The target is a bacterial cupin type-2 domain-containing protein.

Target sequence: MNRHDLQRHDLSTPGRETLQTRVDFQPGAQAARHKHPGEEIIYVLKGTLIYDIDGQGSKTVTAGDVLFVPAETFHSVRNVGDGEGSELATYVVDKDKPLLVLAT

Starting minibinder sequence: GKEEALRRLEEAAVREIGVPRREARAYVRVFKEEARERGITEPREYERAAERFVREHREAYANMV

Predicted structure:
């Protein structure tokens, strides 16, 4: 996987920030189960991905599909397609907490 | 000992994960809670767990989704 940081800004709400990244997934690539200290909004750019989001089950998504990950919600993702997958991820998070925490 | 392991974890989070000091301190709090939940009490085991924690989160942070 390759992460490209696109932008990062403080929000007008004190203590919160937004980040946008593009993540590219080789076939078979996967991200371990983890959570963020705020919401994550995902727009699928390319390929076929499976997201497992606690409380939402398993979702197979392709280009144009969107996902919402609530604050502090564990999720994982894998590229199940034959080619490269890609997502645009937008985070709205608490600046004073770890941006990513792995499941135990 | 455990206090030194926590200081090293904080410093490694700043240096290796690349997070600001306040976020590194938040990682220390997460690690302490996880170690407590897992019953890790031996000083050398605690030190090894802290080092593993940093390595795992460095990798995950670099590939955050």
């Amino acid at each position: 996987m390759n992460r490209h940081d696109l932008q990062r800004h403080d929000l007008s709400t004190p203590g919160r920030e937004t980040l946008q990244t593009r993540v590219d997934f080789q076939p078979g690539a996967q991200a371990a189960r983890h959570k963020h200290p705020g919401e994550e909004i995902i727009y699928v750019l390319k390929g076929t991905l499976i997201y497992d989001i606690d409380g939402q089950g398993s979702k197979t998504v392709t280009a144009g599909d969107v996902l919402f990950v609530p604050a502090e919600t564990f999720h994982s993702v894998r590229n199940v397609g034959d080619g490269e997958g890609s997502e645009l991820a937008t985070y709205v998070v608490d600046k004073d907490k770890p941006l990513l925490v792995l499941a135990t | 000992g455990k206090e030194e392991a926590l200081r090293r974890l904080e410093e490694a989070a700043v240096r290796e994960i690349g997070v600001p000091r306040r976020e590194a301190r938040a990682y220390v709090r997460v690690f302490k809670e996880e170690a407590r939940e897992r019953g890790i009490t031996e000083p050398r085991e605690y030190e090894r767990a802290a080092e593993r924690f940093v390595r795992e989160h460095r990798e995950a942070y670099a590939n955050m989704v």

All complexes described here are computed models, and the binding outcomes drawn from them are predictions, not measurements.

The first step mutates A to K at position 62 of the binder, and the design ranks lower. In helix 3, both alanine and lysine only graze target R3. Binder R22 gains a contact with target K95, but the contacts do not explain the decline. The starting sequence remains the working design.

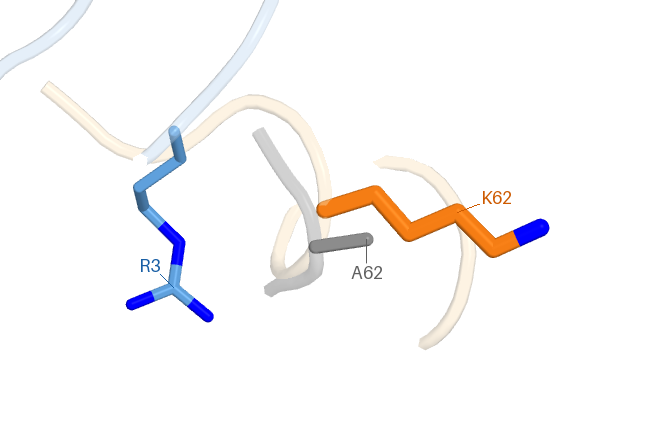
A to K at position 62 beside target R3, with the old side chain gray, the new one orange and the target blue. In every panel, a dashed line is a polar contact in that particular model; the text goes by what most predictions agree on, which may be fewer bonds.

Step 2 combines Y to R at position 27 with A to L at position 60, and is predicted to bind far worse. Binder Y27, in helix 2, had rested on target P98 and hydrogen-bonded to the L100 backbone, while binder A60 lay against target L100 and L102. The mutant cannot be placed reliably, so neither mutation can be singled out, and both are dropped.

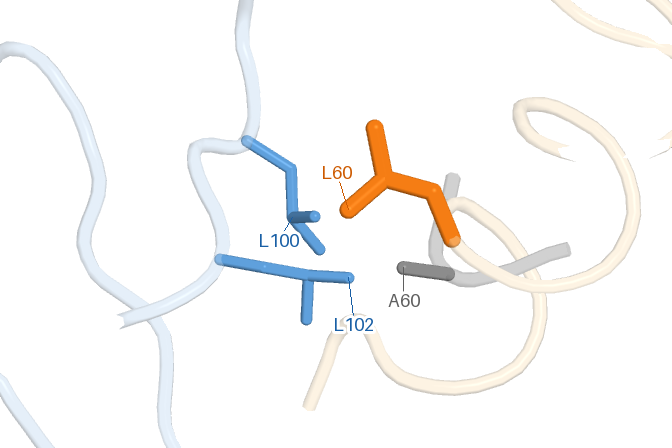
A to L at position 60, with target L100 and L102.

Step 3, N to F at position 63, is inferior by the score. In the binder's C-terminal tail, the ring touches target M1 just as asparagine did. It finds no additional partner, although that alone does not account for the decline.

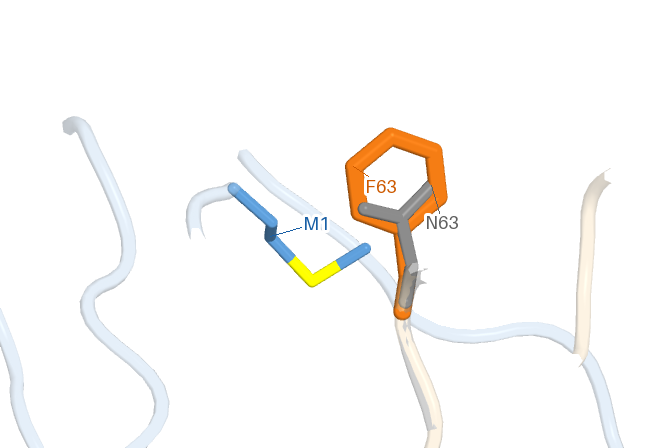
N to F at position 63, with target M1.

With M to P at position 64 in step 4, the modelled interface improves. Methionine lay against target H36, Y91, L99 and L100; proline keeps L99, meets R3 and makes a backbone hydrogen bond to Y91. Its neighbours also gain hydrogen bonds, binder N63 to the backbone of target R3 and binder V65 to target Y91. Proline restricts backbone rotation and may hold the tail in a suitable shape. It enters the working design.

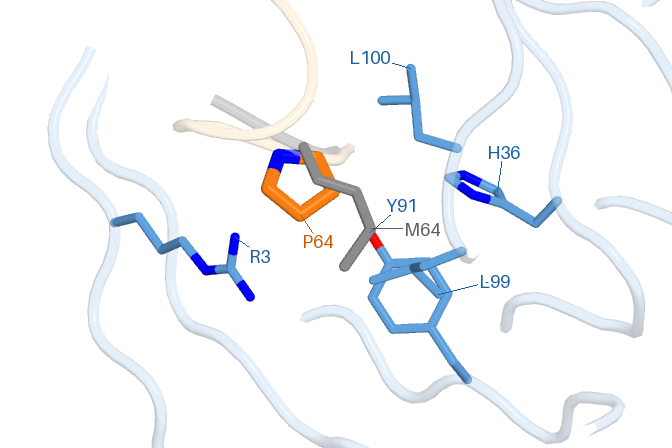
M to P at position 64, with target R3, H36, Y91, L99 and L100.

Step 5 pairs A to K at position 62 with V to A at position 65, and ranks lower. Lysine again only brushes target R3. The terminal alanine retains backbone hydrogen bonds to target H34, H36, H75 and Y91, but gives up valine's packing against V23, F25, V77 and E87. That loss may matter in this background, although the mutations are not separated. The pair is set aside.

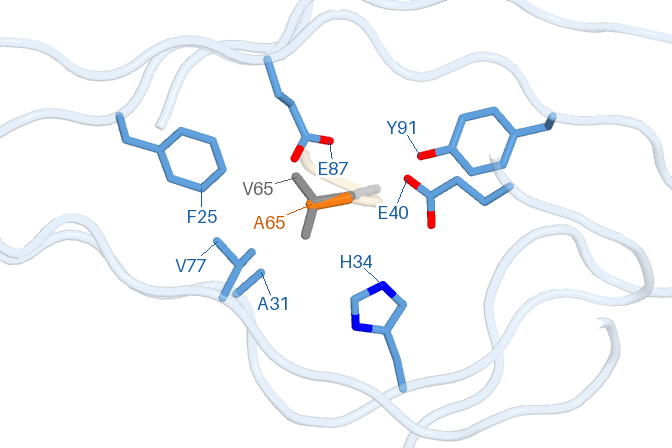
V to A at position 65, with target residues including F25, H34, V77, E87 and Y91.

Step 6 makes A to K at position 62 and N to F at position 63, and is predicted to bind better. Binder K62 remains at the fringe of target R3. Position 63 loses its hydrogen bond to the R3 backbone, but its packing extends from target M1 to N2, R3 and V23. Each mutation ranked lower alone in the starting design, so the gain probably depends on their combination or on binder P64. Both are carried forward.

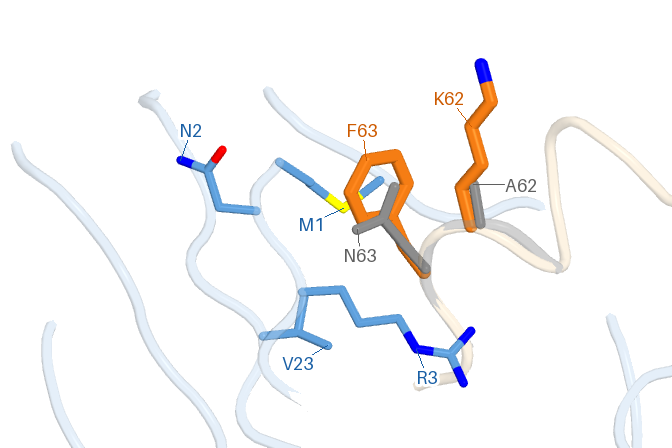
N to F at position 63 and A to K at position 62, with target M1, N2, R3 and V23.

In step 7, F to L at position 63, the modelled interface deteriorates sharply. Leucine keeps target N2 and V23 and trades M1 and R3 for F25 and A31. Among other changes, binder E23 gains a salt bridge to target R8, while binder P64 leaves target L99 and binder V65 loses its hydrogen bond to target Y91. The cost may lie in this disturbance of the tail more than in leucine itself. Phenylalanine stays.

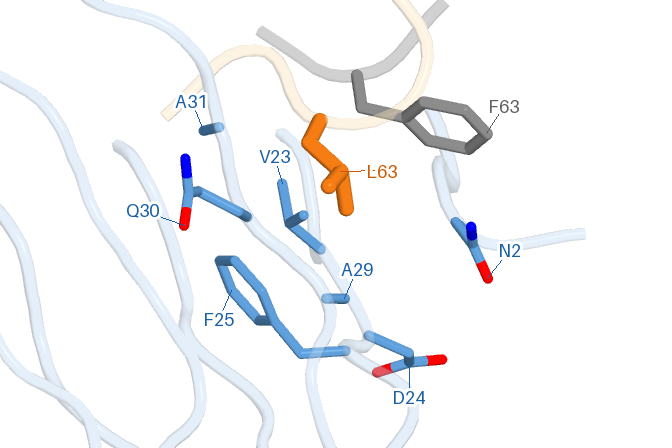
F to L at position 63, with target residues including N2, V23, F25 and A31.

Step 8 introduces Y to L at position 27, H to Y at position 57 and V to A at position 65, and ranks higher. Leucine keeps target P98 but loses L100. Tyrosine, in helix 3, reproduces histidine's packing along target L100, V101 and L102 and its hydrogen bond to the L102 backbone. Alanine holds target H34, H36, H75 and V77 while releasing V23, F25, E87 and Y91.

Elsewhere, the backbones of binder I17 and G18 now bond to target R3, and binder P20 meets target R8, while the salt bridge from binder R22 to target D96 disappears. Binder F63 now reaches target F25, A29, Q30 and A31, perhaps using room vacated by valine. No single mutation can be credited, and all three join the working design.

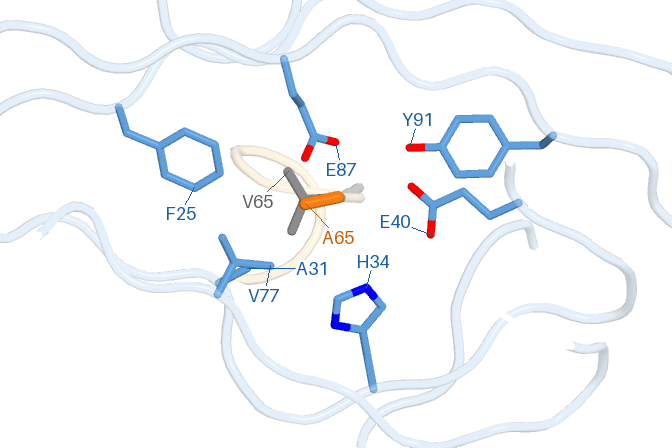
V to A at position 65, with target residues including F25, A31, H34 and V77.

Step 9 repeats F to L at position 63 and ranks about the same. Leucine covers target N2, V23, F25 and A31, missing the ring's contacts with A29 and Q30. The contrast with step 7 suggests that tolerance of a smaller hydrophobic residue depends on the rest of the binder. The working design keeps F63.

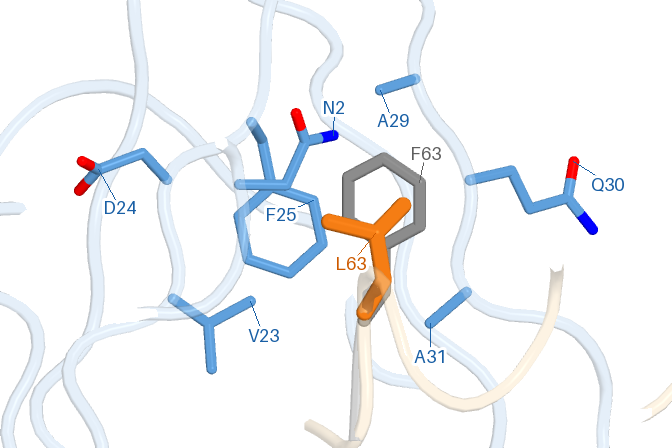
F to L at position 63, with target residues including V23, F25, A29, Q30 and A31.

Step 10, A to E at position 60, is predicted to bind worse. Alanine sat against target L100 and L102; glutamate leaves L100, touches A32 and bonds to its backbone. The tail gains hydrogen bonds, but binder I17 and G18 lose theirs to target R3. A longer, charged side chain probably fits poorly beside the leucines, and alanine is retained.

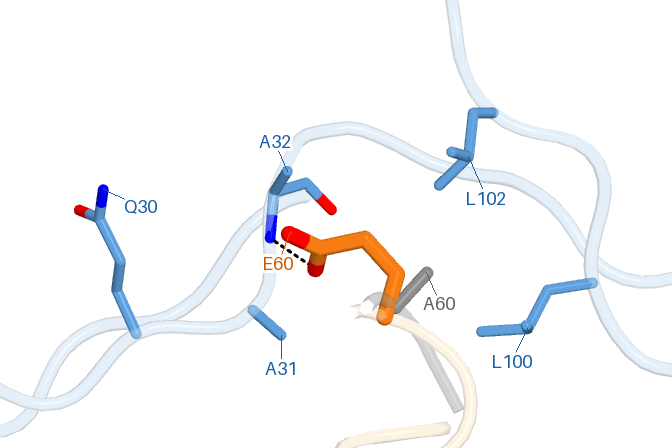
A to E at position 60, with target Q30, A31, A32, L100 and L102.

Step 11 brings Y to I at position 57, F to W at position 63 and A to G at position 65, and is far inferior by the score. Isoleucine has no stable contact where tyrosine spanned target L100 to L102. Tryptophan keeps most of phenylalanine's partners and bonds to the backbone of target D24, while glycine loses target H36 and V77 and gains Y91. The loss at position 57 is a plausible cause, but is not isolated. None is kept.

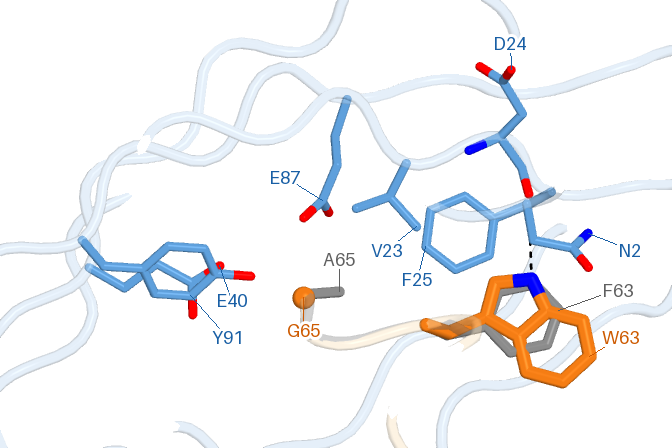
F to W at position 63 and A to G at position 65, with target residues including V23, D24, F25 and Y91.

With F to Y at position 63 in step 12, predicted binding is essentially unchanged. The ring keeps the same packing partners, and the side chain adds hydrogen bonds to target N2 and Q26. These may only repay the cost of removing the hydroxyl from water. The working design is unaltered.

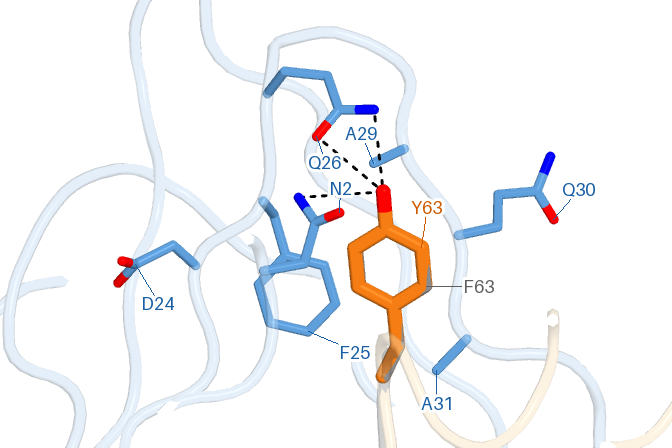
F to Y at position 63, with target residues including N2, F25, Q26 and A31.

Step 13 makes R to E at position 22 and L to T at position 27, both in helix 2, and ranks lower. Arginine, though near positively charged target R8 and K95, formed a salt bridge with E17 and bonded to the K95 backbone. Glutamate loses these links and approaches the like charge of target D96. Threonine hardly reaches target P98, on which leucine rested. Either change could be responsible, and both are discarded.

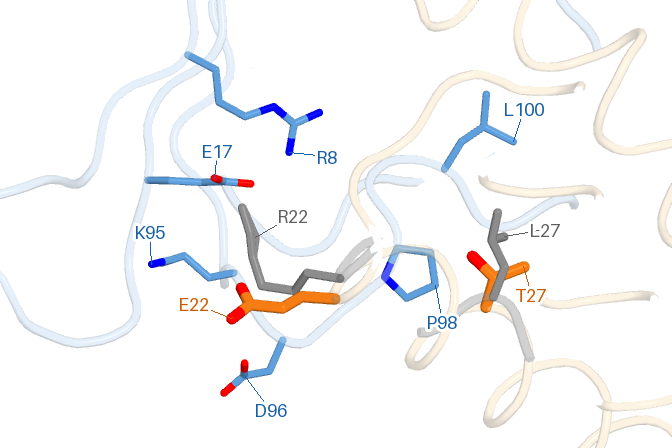
R to E at position 22 and L to T at position 27, with target residues including R8, E17, K95, D96 and P98.

After K to E at position 62 and F to N at position 63 in step 14, the modelled interface deteriorates greatly. Position 62 stays peripheral, but asparagine abandons the target patch around V23, F25 and A31 and only skims M1. Binder I17 and G18 also detach from target R3. Lost hydrophobic packing is a likely contributor, though the charge reversal may add to it. The pair is rejected.

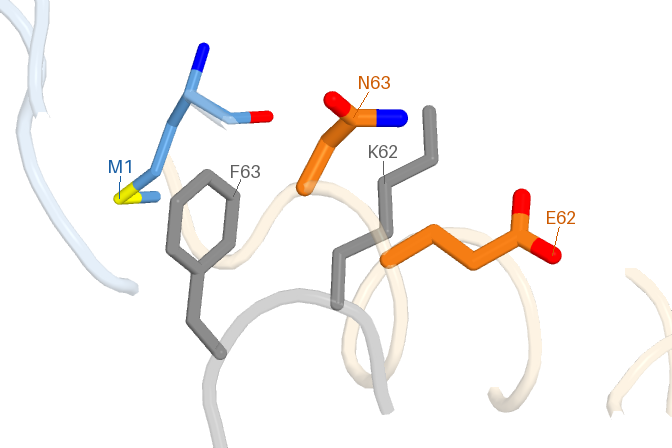
F to N at position 63 and K to E at position 62 near target M1, with the old binder laid onto the new pose.

Step 15, F to L at position 63 with A to D at position 65, ranks far lower. The binder shifts, leaving leucine against target R3, and aspartate retains none of alanine's hold on target H34, H36, H75 and V77. Because leucine alone was neutral in this background, aspartate or the pairing is implicated. A carboxylate may be hard to accommodate near target E40 and E87. Neither mutation is adopted.

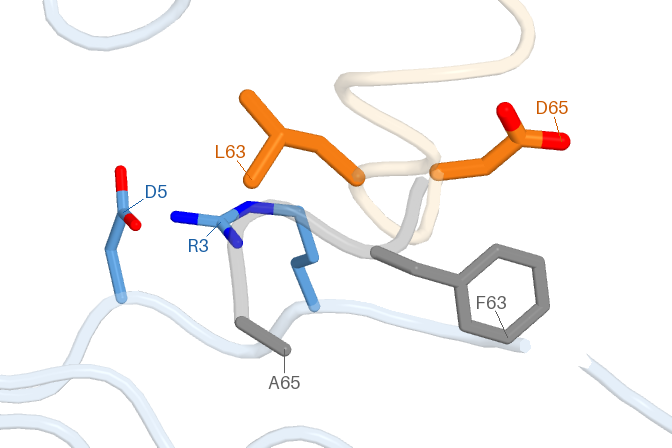
F to L at position 63 and A to D at position 65 near target R3 and D5, with the old binder laid onto the new pose.

Step 16 joins Y to T at position 57 with F to N at position 63, and is predicted to bind much worse. Threonine loses touch with target L100 to L102, and asparagine leaves the V23 and F25 patch for M1. Both small polar residues appear unable to replace the rings' packing, though their shares of the loss are unknown. Both rings stay.

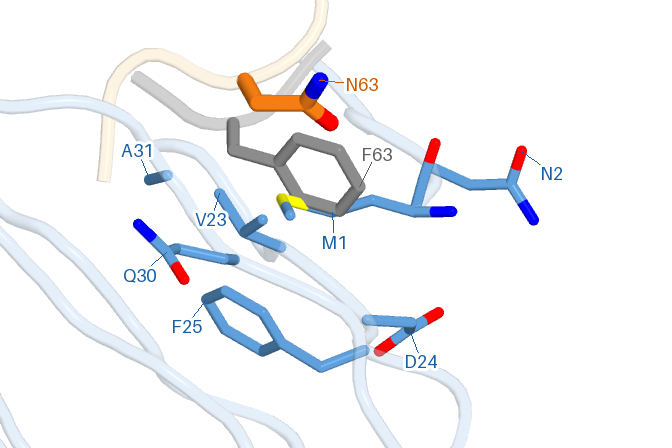
F to N at position 63, with target residues including M1, V23, F25 and A31.

Step 17, R to K at position 29, is equivalent by the score. Arginine, in helix 2, bonded to the backbone of target D96, whereas the shorter lysine makes no lasting contact. That bond therefore seems to contribute little. The working design retains R29.

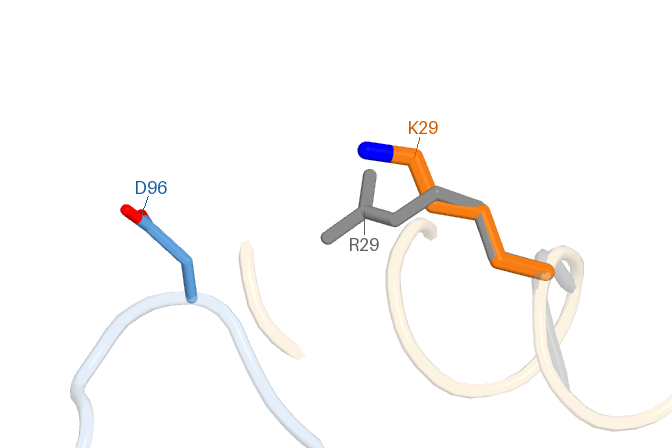
R to K at position 29, with target D96.

Step 18 makes E to Y at position 23 and F to K at position 63, and is far inferior by the score. Glutamate's salt bridge to target R8 and bond to the L99 backbone give way to a hydrogen bond from tyrosine to target E17. Lysine leaves the hydrophobic patch to pair with target D5, and the binder is displaced. The new polar links apparently do not compensate, and neither mutation is kept.

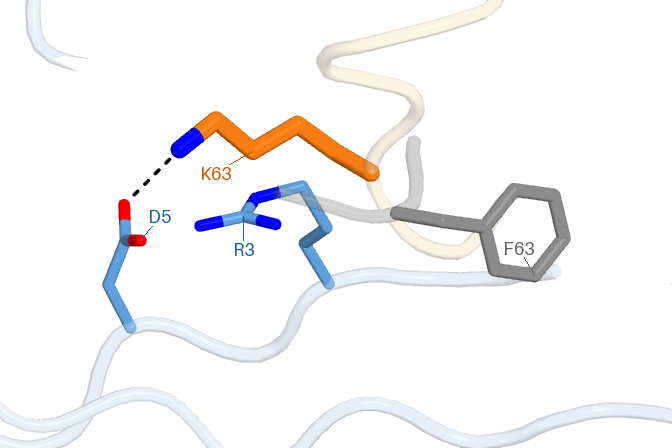
F to K at position 63 near target R3 and D5, with the old binder laid onto the new pose.

Step 19 combines K to R at position 62, F to N at position 63 and A to R at position 65, and ranks much lower. In an altered pose, binder R62 pairs its backbone with that of target R3, asparagine only grazes target R3 and D5, and the terminal arginine finds no stable partner. Losing both the hydrophobic patch and the target histidines probably explains the decline. All three are dropped.

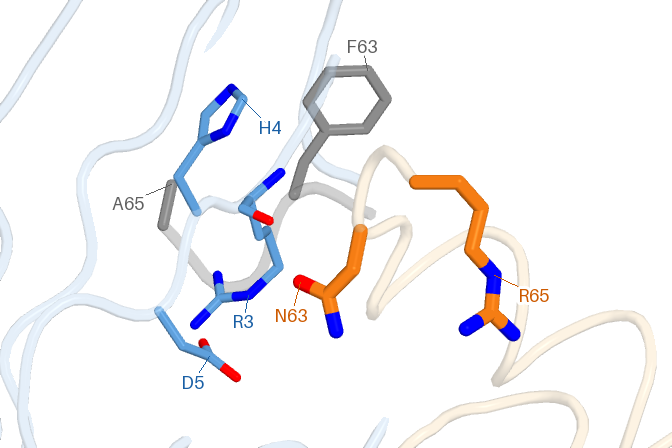
F to N at position 63 and A to R at position 65 near target R3, H4 and D5, with the old binder laid onto the new pose.

The best design overall is that of step 8, which carries L27, Y57, K62, F63, P64 and A65 and is predicted to bind far better than the start.

Final sequence: GKEEALRRLEEAAVREIGVPRREARALVRVFKEEARERGITEPREYERAAERFVREYREAYKFPA

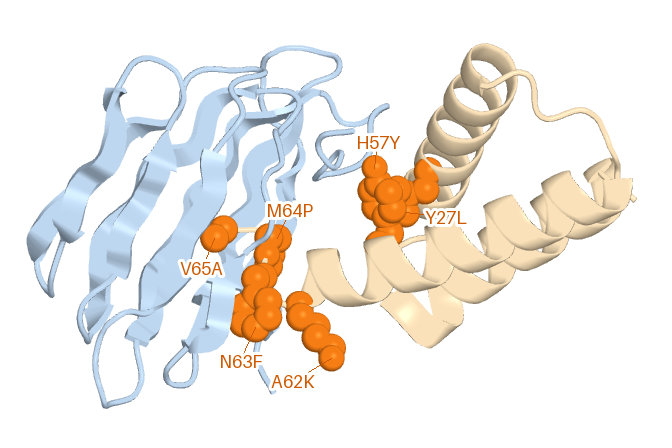
The final complex, with the target pale blue, the binder pale orange and side chains that differ from the start as orange spheres.

The predictions favor a binder anchored by its C-terminal tail. They prefer proline at position 64 and a small nonpolar residue at position 65, whose backbone bonds to target H34, H36 and H75. With that tail in place, position 63 calls for a hydrophobic side chain against target V23, F25 and A31: phenylalanine, tyrosine or, in the final background, leucine. Along target P98 to L102, the favored design has an aromatic ring at position 57, alanine at 60 and leucine at 27, while binder R22 and E23 pair with target E17 and R8, respectively. The models argue against charged residues at positions 60 and 65. On the evidence of combined mutations, they also disfavor asparagine or lysine in place of the ring at 63, isoleucine or threonine at 57, and glutamate at 22 together with threonine at 27.